The target is a DSBA oxidoreductase from Planomonospora.

Target sequence: MKLEVYLDYMCPFCGRFEQANSTELDRLVAGGTVRLELYPLAFLDRMSSGSQYSTRTANAIATVADRAPGALPAFNTALFAHQPAEGSSGLSDDEIAALARNAGVPQDVADAFTDRLFQPWVETSTAAVFKTGIEGTPTVKINGELFTGDLYTAGPLTAAVTAAKGKWTKYGAALFG

Starting minibinder: GSKKRVKEIFEMAKEIAEDGAEITKVELEVYYETDEYVNGVIFFKYEDGTEPALVQRLSLEDYEEILKLVN

Co-folded model of the target and the binder:
Amino acid sequence: MKLEVYLDYMCPFCGRFEQANSTELDRLVAGGTVRLELYPLAFLDRMSSGSQYSTRTANAIATVADRAPGALPAFNTALFAHQPAEGSSGLSDDEIAALARNAGVPQDVADAFTDRLFQPWVETSTAAVFKTGIEGTPTVKINGELFTGDLYTAGPLTAAVTAAKGKWTKYGAALFG
Amino acid sequence: GSKKRVKEIFEMAKEIAEDGAEITKVELEVYYETDEYVNGVIFFKYEDGTEPALVQRLSLEDYEEILKLVN
Repeated sequence: MKLEVYLDYMCPFCGRFEQANSTELDRLVAGGTVRLELYPLAFLDRMSSGSQYSTRTANAIATVADRAPGALPAFNTALFAHQPAEGSSGLSDDEIAALARNAGVPQDVADAFTDRLFQPWVETSTAAVFKTGIEGTPTVKINGELFTGDLYTAGPLTAAVTAAKGKWTKYGAALFG
Repeated sequence: GSKKRVKEIFEMAKEIAEDGAEITKVELEVYYETDEYVNGVIFFKYEDGTEPALVQRLSLEDYEEILKLVN
């Protein structure tokens, strides 16, 4: 099943979402239950004192999603675990790359973050995302449907994912069994 | 209504600022606008120096209410 998460790495509510949910989501992804699709957005560059922290982290995440997807959940968690305060310059490029390497991202992939290969994609995605019906960050979709429950407490999202998986499995089994 | 939604938005921003701090500035950056709603980022500044920012969809009523507070 597919889980879509729309987030900005400078957004403190995205940090609260990750704090509440990352352990269970990492388990579900590692177990092959969930395919995680991260939509990194760059709304909050204004809050990083000219360092473009939202853009830099969104580009890094997109780079890992493209080049080393197996490390994506751990890298995502590491960025939020070290989330800078709003108003600060945020983590440096070297610090972001170090977090990526510690999360299992190959060095050549992490070294490529400063090439900003996905920055144009991040800019296009950020400019267009509200046309898709997304209301803000964080936003979660389960199999393309908006999750409207509690994002900030452990449990509700995991339960919704489990219910959607069971429902999908039942329909699939009935059709082919 | 609109006042309840705007109150919820301001409560979210207040969770980042220290208790008792007062808002000194509100700004709005609009990214997408329709005849029903506005999507954008609301920037707050509090007297304690904190500057929360929230990415939100606003009904036109909510948008107009927030515009009254923009300085």

Every structure and every statement about binding here comes from computational prediction, and none has been measured.

The first round tries p.Arg57Ala in the binder's fourth strand. The starting design has no reliable placement on the target, so Arg57 has no known partners. The calculation disfavors the replacement. The placement stays uncertain, leaving no contacts to explain why, and the starting design remains the baseline.

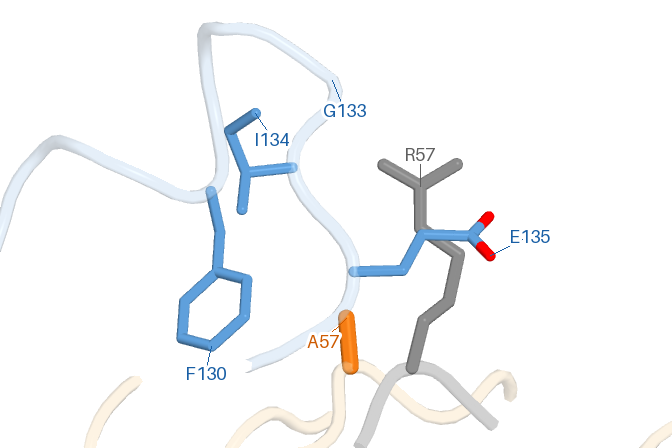
The binder's p.Arg57Ala with target Phe130, Gly133, Ile134 and Glu135, showing the old side chain in gray, the new one in orange and target residues in blue. These views use one predicted model apiece and draw its polar contacts as dashes; only those that persist from model to model count as bonds in the text.

Next comes p.Tyr32Arg + p.Asn39Gln + p.Glu51Lys, in the first, second and fourth strands, again at residues without established contacts. This set is disfavored too. It makes the binder more positive, but the model still finds no convincing pose, and no one replacement can be blamed.

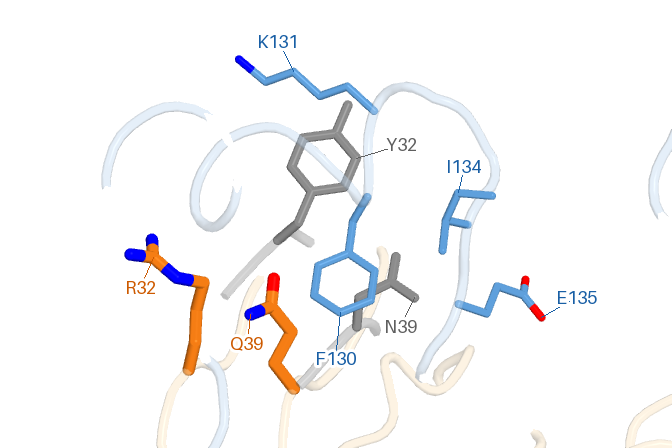
The binder's p.Tyr32Arg and p.Asn39Gln with target Phe130, Lys131, Ile134 and Glu135.

With p.Glu27Asn, a first-strand acid whose partners are still unknown becomes a shorter, neutral amide. The calculation prefers the baseline, and the variant's position on the target is unresolved.

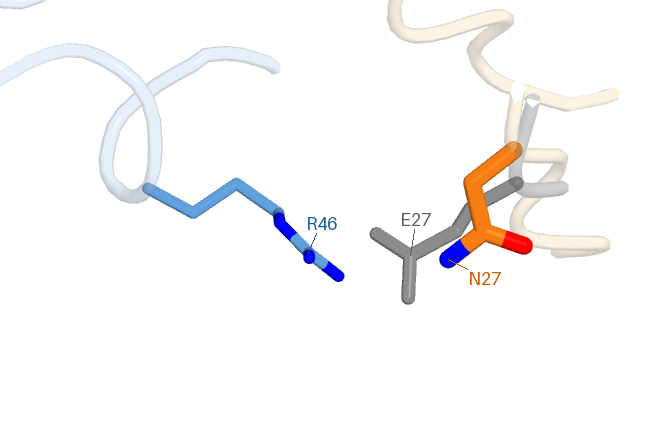
The binder's p.Glu27Asn with target Arg46.

At the same position, p.Glu27Val offers a branched, hydrophobic side chain that generally suits strands. It is also disfavored, again without a dependable pose. Both variants remove a negative charge, which hints that the charge is useful.

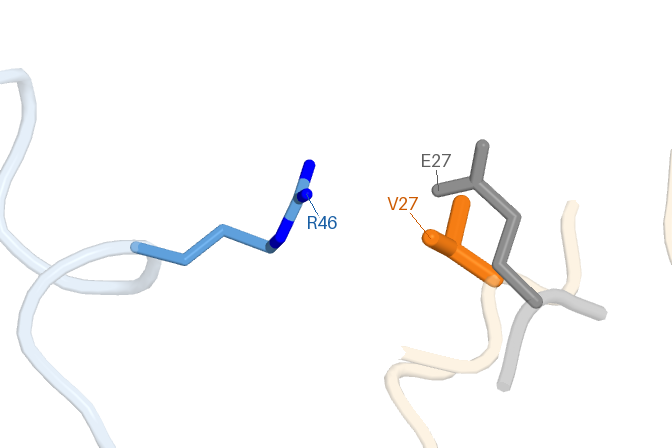
The binder's p.Glu27Val with target Arg46.

The following round makes p.Gln56Arg in the fourth strand, where the glutamine has no assignable contacts. The calculation favors it, and it becomes the baseline. A pose now emerges, with Arg56 just grazing the target loop at Glu135, Gly136 and Thr137. A long, positive side chain may suit this acidic spot and its backbone carbonyls, though such light contact is thin evidence.

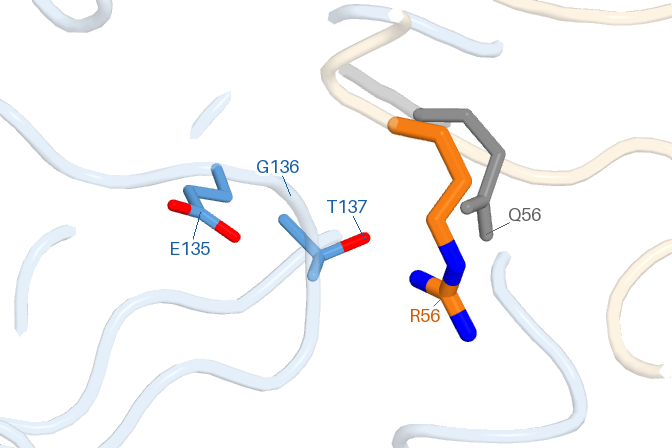
The binder's p.Gln56Arg with target Glu135, Gly136 and Thr137.

In the first helix, p.Met12Ile changes a methionine that rests against target Phe13. The result is disfavored, and the model can no longer place the binder with confidence. Methionine's flexible chain probably fits the aromatic ring in a way that the shorter, branched isoleucine cannot.

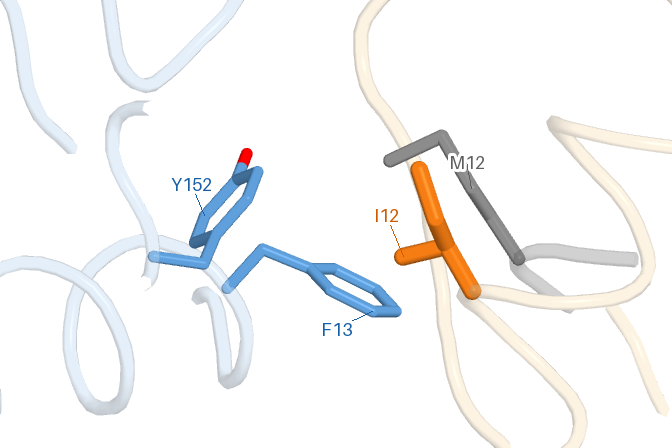
The binder's p.Met12Ile with target Phe13 and Tyr152.

Back in the fourth strand, p.Pro52Lys replaces a proline that only brushes target Glu86. This one is favored and carried forward. Lys52 lies against Glu86, and its neighbors engage too: binder Ala53 makes a backbone hydrogen bond to Glu86, while binder Glu51 forms a salt bridge with target Arg46 and packs against target Met47. Removing proline's ring may let the strand settle, with the positive charge suiting the nearby acid.

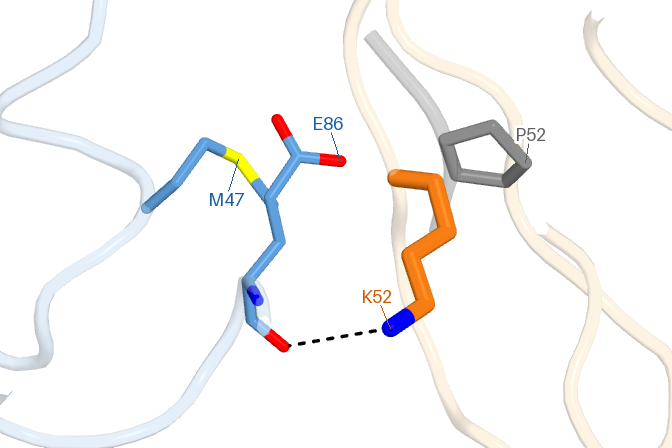
The binder's p.Pro52Lys with target Met47 and Glu86.

Then p.Glu15Arg reverses the charge of a first-helix residue that forms a salt bridge with target Arg16. The calculation strongly disfavors it. Arg15 pairs with target Asp150 instead, and binder Ile16 comes against target Arg16. The likely reading is that repulsion between the arginines shifts the binder, and the new salt bridge does not compensate.

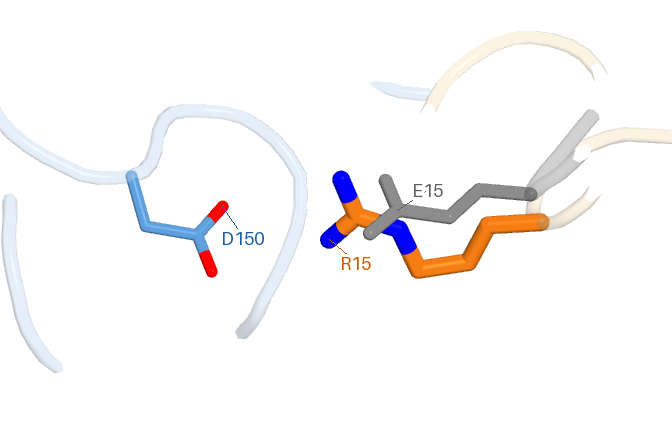
The binder's p.Glu15Arg with target Asp150, with the old binder superimposed on the new pose.

In the second strand, p.Asn39Trp enlarges a residue that sits against target Phe130. It is disfavored by a wide margin. The tryptophan spreads across target Phe43, Phe130, Ile134, Glu135 and Gly136, and new contacts appear elsewhere, including a hydrogen bond from binder Tyr37 to the Phe130 backbone. However, binder Tyr32 leaves target Lys131, binder Val41 leaves target Phe43, and the bridge from binder Glu51 to target Arg46 breaks. The big ring seems to wedge the binder's sheet out of position.

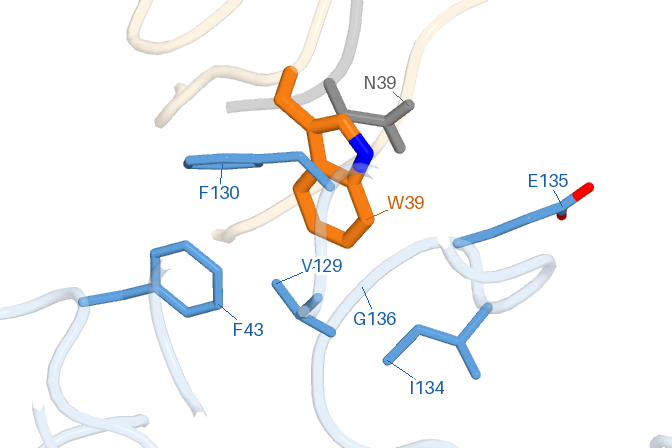
The binder's p.Asn39Trp with target Phe43, Val129, Phe130, Ile134, Glu135 and Gly136.

The next round combines p.Ile16His + p.Phe43Tyr + p.Glu51Phe. Beforehand, binder Ile16 touches target Pro12 and Phe13, binder Phe43 lies on target Arg46 and Met47, and Glu51 bridges to Arg46 while touching Met47. The calculation disfavors the combination. His16 keeps only Phe13, Tyr43 keeps its partners, and Phe51 keeps Met47 without the salt bridge. Binder Lys52 trades its packing on target Glu86 for a salt bridge, and Ala53 loses its hydrogen bond there. The missing acid at 51 is a plausible cause, but it is not tested alone.

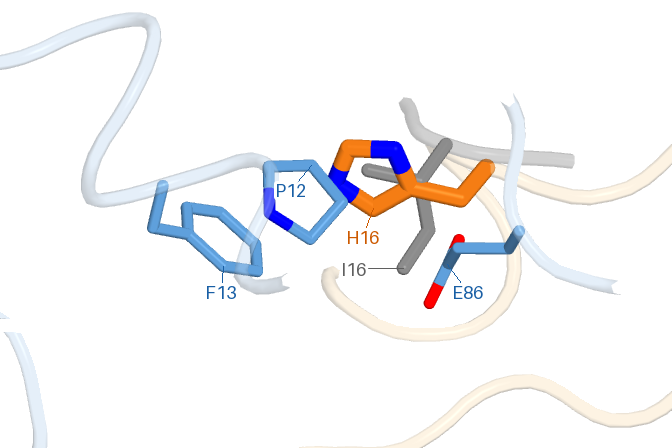
The binder's p.Ile16His with target Pro12, Phe13 and Glu86.

With p.Asn39Ser, the asparagine against target Phe130 gives way to something smaller. The replacement is favored and joins the baseline. Serine touches the same ring, so the contacts alone do not explain the gain. Limited room would fit all the variants here, since tryptophan and the set containing glutamine both do worse than asparagine.

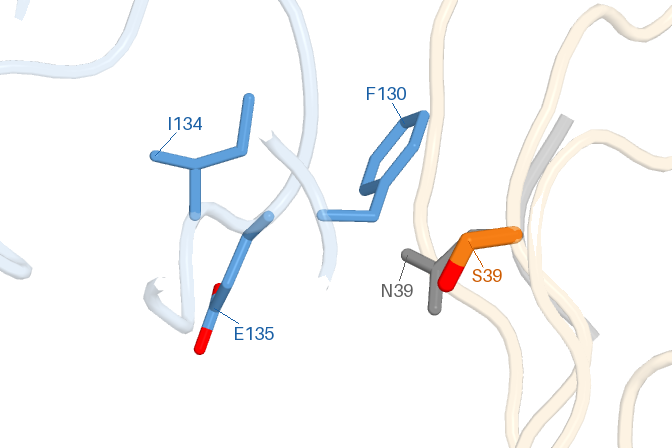
The binder's p.Asn39Ser with target Phe130, Ile134 and Glu135.

Now comes p.Phe43Tyr + p.Lys45His + p.Leu67Phe. In the third strand, binder Phe43 rests on target Arg46 and Met47, and Lys45 holds its positive charge close to Arg46. Leu67, in the second helix, has no consistent target contact. The calculation favors the set, and all three are kept. Tyr43 packs as before, His45 only skims Arg46, and Phe67 stays off the interface. Relief of charge repulsion is an appealing explanation, though the credit cannot be divided. Tyr43 has now appeared in both a losing and a winning set.

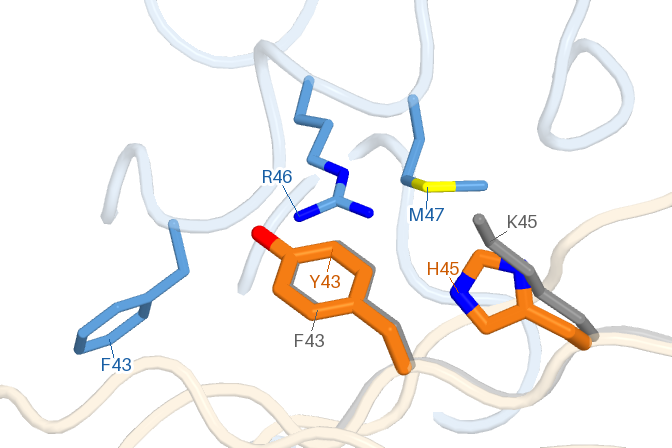
The binder's p.Phe43Tyr and p.Lys45His with target Phe43, Arg46 and Met47.

In p.Ile16Phe + p.Glu27Asp + p.Tyr43Leu, the outgoing isoleucine touches target Pro12 and Phe13, the glutamate bridges to target Arg46, and the tyrosine covers Arg46 and target Met47. This combination is heavily disfavored. Phe16 keeps its partners, but Asp27 loses steady contact and Leu43 hardly reaches the target. Binder Glu29 picks up a bridge to Arg46, while Glu51 lets go of Arg46 and Met47, and binder Glu15 stops packing on target Arg16. The smaller side chains at 27 and 43 may together undermine the patch around Arg46.

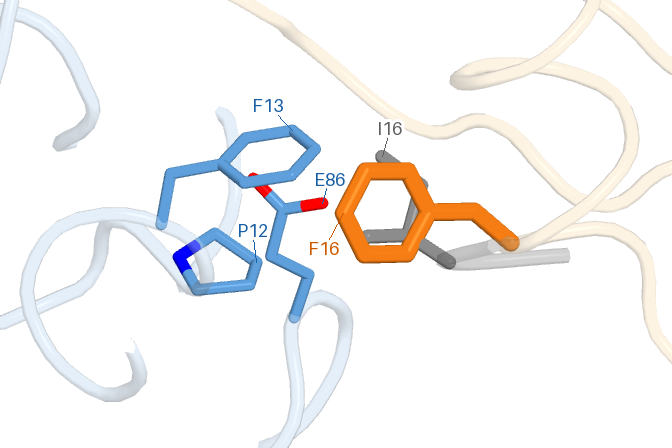
The binder's p.Ile16Phe with target Pro12, Phe13 and Glu86.

The set p.Arg5Gln + p.Asp62Glu + p.Leu69Ala lies in the binder's helices. Arg5 makes glancing contact with target Glu135, and the other two have no steady partners. It is favored by the calculation and becomes the baseline. None of the new residues touches the target consistently. Elsewhere, binder Met12 gains target Pro12 and Arg16, and binder Leu54 gains Pro12, while Glu15 loses packing on Arg16 and Ile16 loses target Phe13. The first helix may have reseated, but the contacts do not show which replacement is responsible.

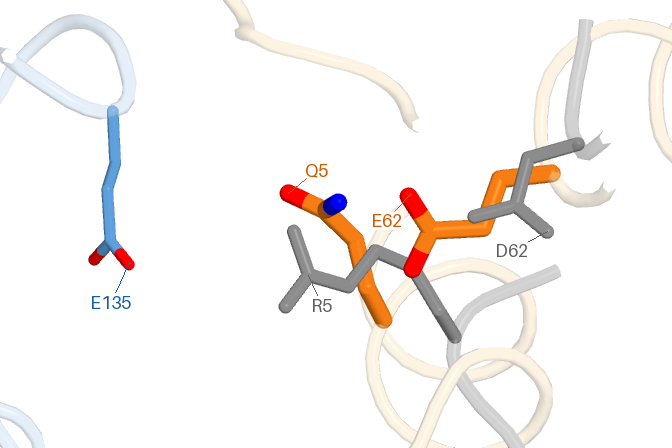
The binder's p.Arg5Gln and p.Asp62Glu with target Glu135.

Next is p.Glu18Asp + p.Tyr32His + p.Ala53Gly. Glu18, in a loop, is on the fringe of target Glu86, Tyr32 lies on target Phe130 and Lys131, and Ala53 touches target Met47 while its backbone bonds to Glu86. The calculation has essentially no preference, so the baseline stands. Asp18 has no steady contact, His32 keeps the tyrosine's partners, and Gly53 loses Met47 but retains the hydrogen bond. Keeping a ring at 32 and the backbone bond at 53 may be enough.

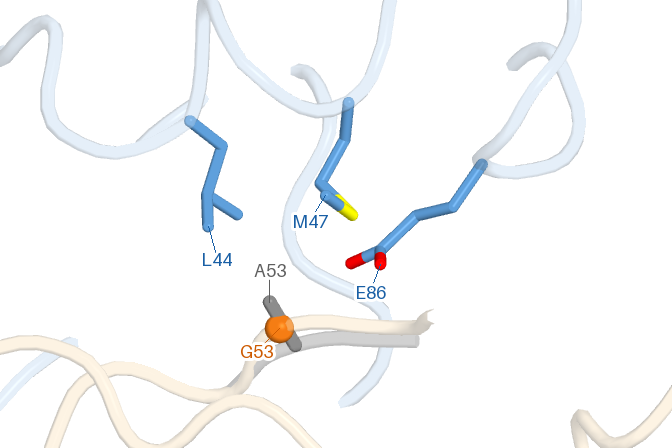
The binder's p.Ala53Gly with target Leu44, Met47 and Glu86.

With p.Glu27Leu + p.Glu51Met + p.Ala53Leu, hydrophobic side chains replace both glutamates that bridge to target Arg46, along with the alanine touching target Met47 and Glu86. The calculation comes down strongly against this, and no trustworthy pose survives. Stripping Arg46 of its partners is the likely problem, consistent with every earlier loss involving 27 or 51, although leucine could also crowd position 53.

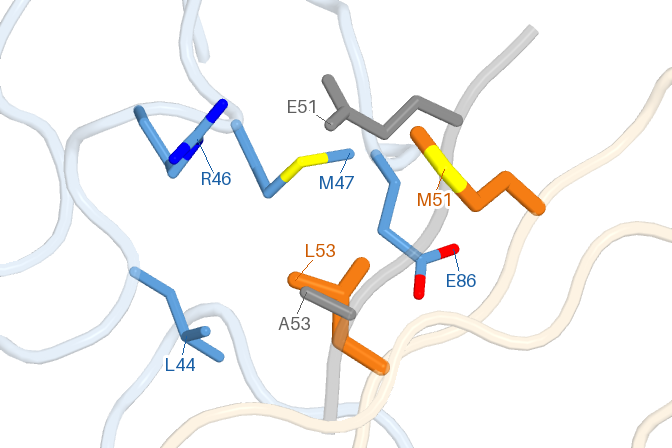
The binder's p.Glu51Met and p.Ala53Leu with target Leu44, Arg46, Met47 and Glu86.

In the fourth strand, p.Arg57Ile replaces an arginine that hydrogen-bonds to the backbone of target Gly133 and holds target Glu135 through packing, a salt bridge and a backbone-to-backbone hydrogen bond. It is strongly disfavored. Isoleucine preserves the packing and backbone pairing, but loses the salt bridge and the Gly133 bond. Binder Met12 and Leu54 also give up their recently gained contacts, although Ile16 regains target Phe13 and Lys52 packs on target Glu86. Arginine's charged tip appears to matter, which would also fit the result with alanine.

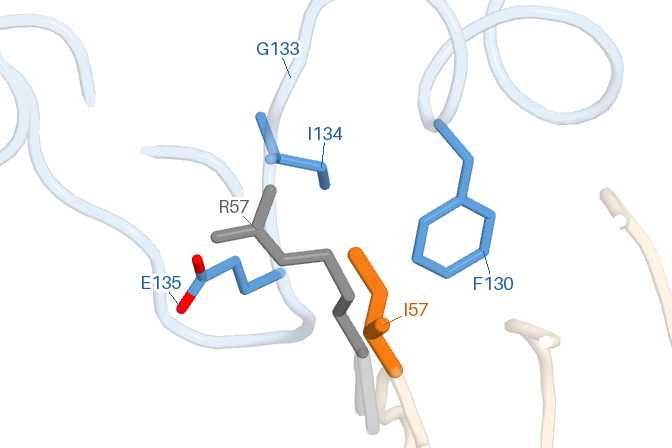
The binder's p.Arg57Ile with target Phe130, Gly133, Ile134 and Glu135.

The best design carries p.Arg5Gln + p.Asn39Ser + p.Phe43Tyr + p.Lys45His + p.Pro52Lys + p.Gln56Arg + p.Asp62Glu + p.Leu67Phe + p.Leu69Ala. The calculation favors it greatly over the start and models its interface confidently.

Its sequence: GSKKQVKEIFEMAKEIAEDGAEITKVELEVYYETDEYVSGVIYFHYEDGTEKALVRRLSLEEYEEIFKAVN

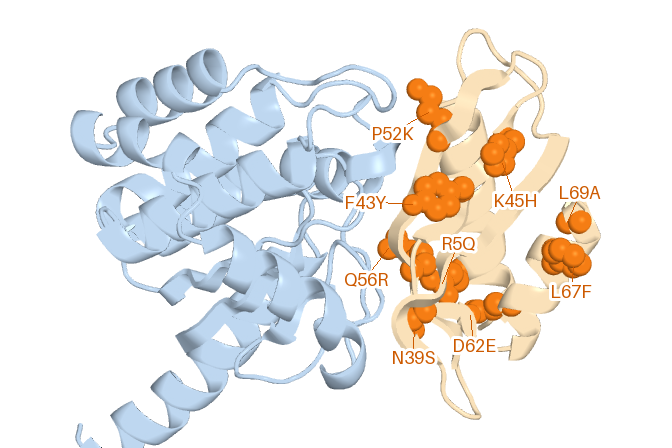
The whole final complex, with the target in pale blue, the binder in pale orange and side chains that differ from the start as orange spheres.

For this target, the predictions favor a binder strand that pairs backbone to backbone with the loop from Glu135 to Thr137. Binder Val55 supplies a hydrophobic center against target Phe43, Leu44 and Phe130. Beside it, Arg56 hydrogen-bonds to target Tyr152 and the Thr137 backbone, and Arg57 engages target Gly133 and Glu135. Earlier in that strand, lysine is preferred to proline at 52, and a small residue at 53 goes with a backbone bond to target Glu86.

Around this strand, the predictions favor glutamates at binder positions 27 and 51 for target Arg46, and at 15 for target Arg16. Binder Met12, Ile16 and Leu54 provide hydrophobic cover for the target's Pro12 and Phe13 patch. Rings at binder positions 31 and 32 meet target Phe130, another at 43 lies over target Arg46 and Met47, and serine suits the apparently tight space at 39. The things to avoid are bulk at 39, isoleucine at 12, positive charge facing the target's arginines, and hydrophobic replacements for the charged residues that form salt bridges.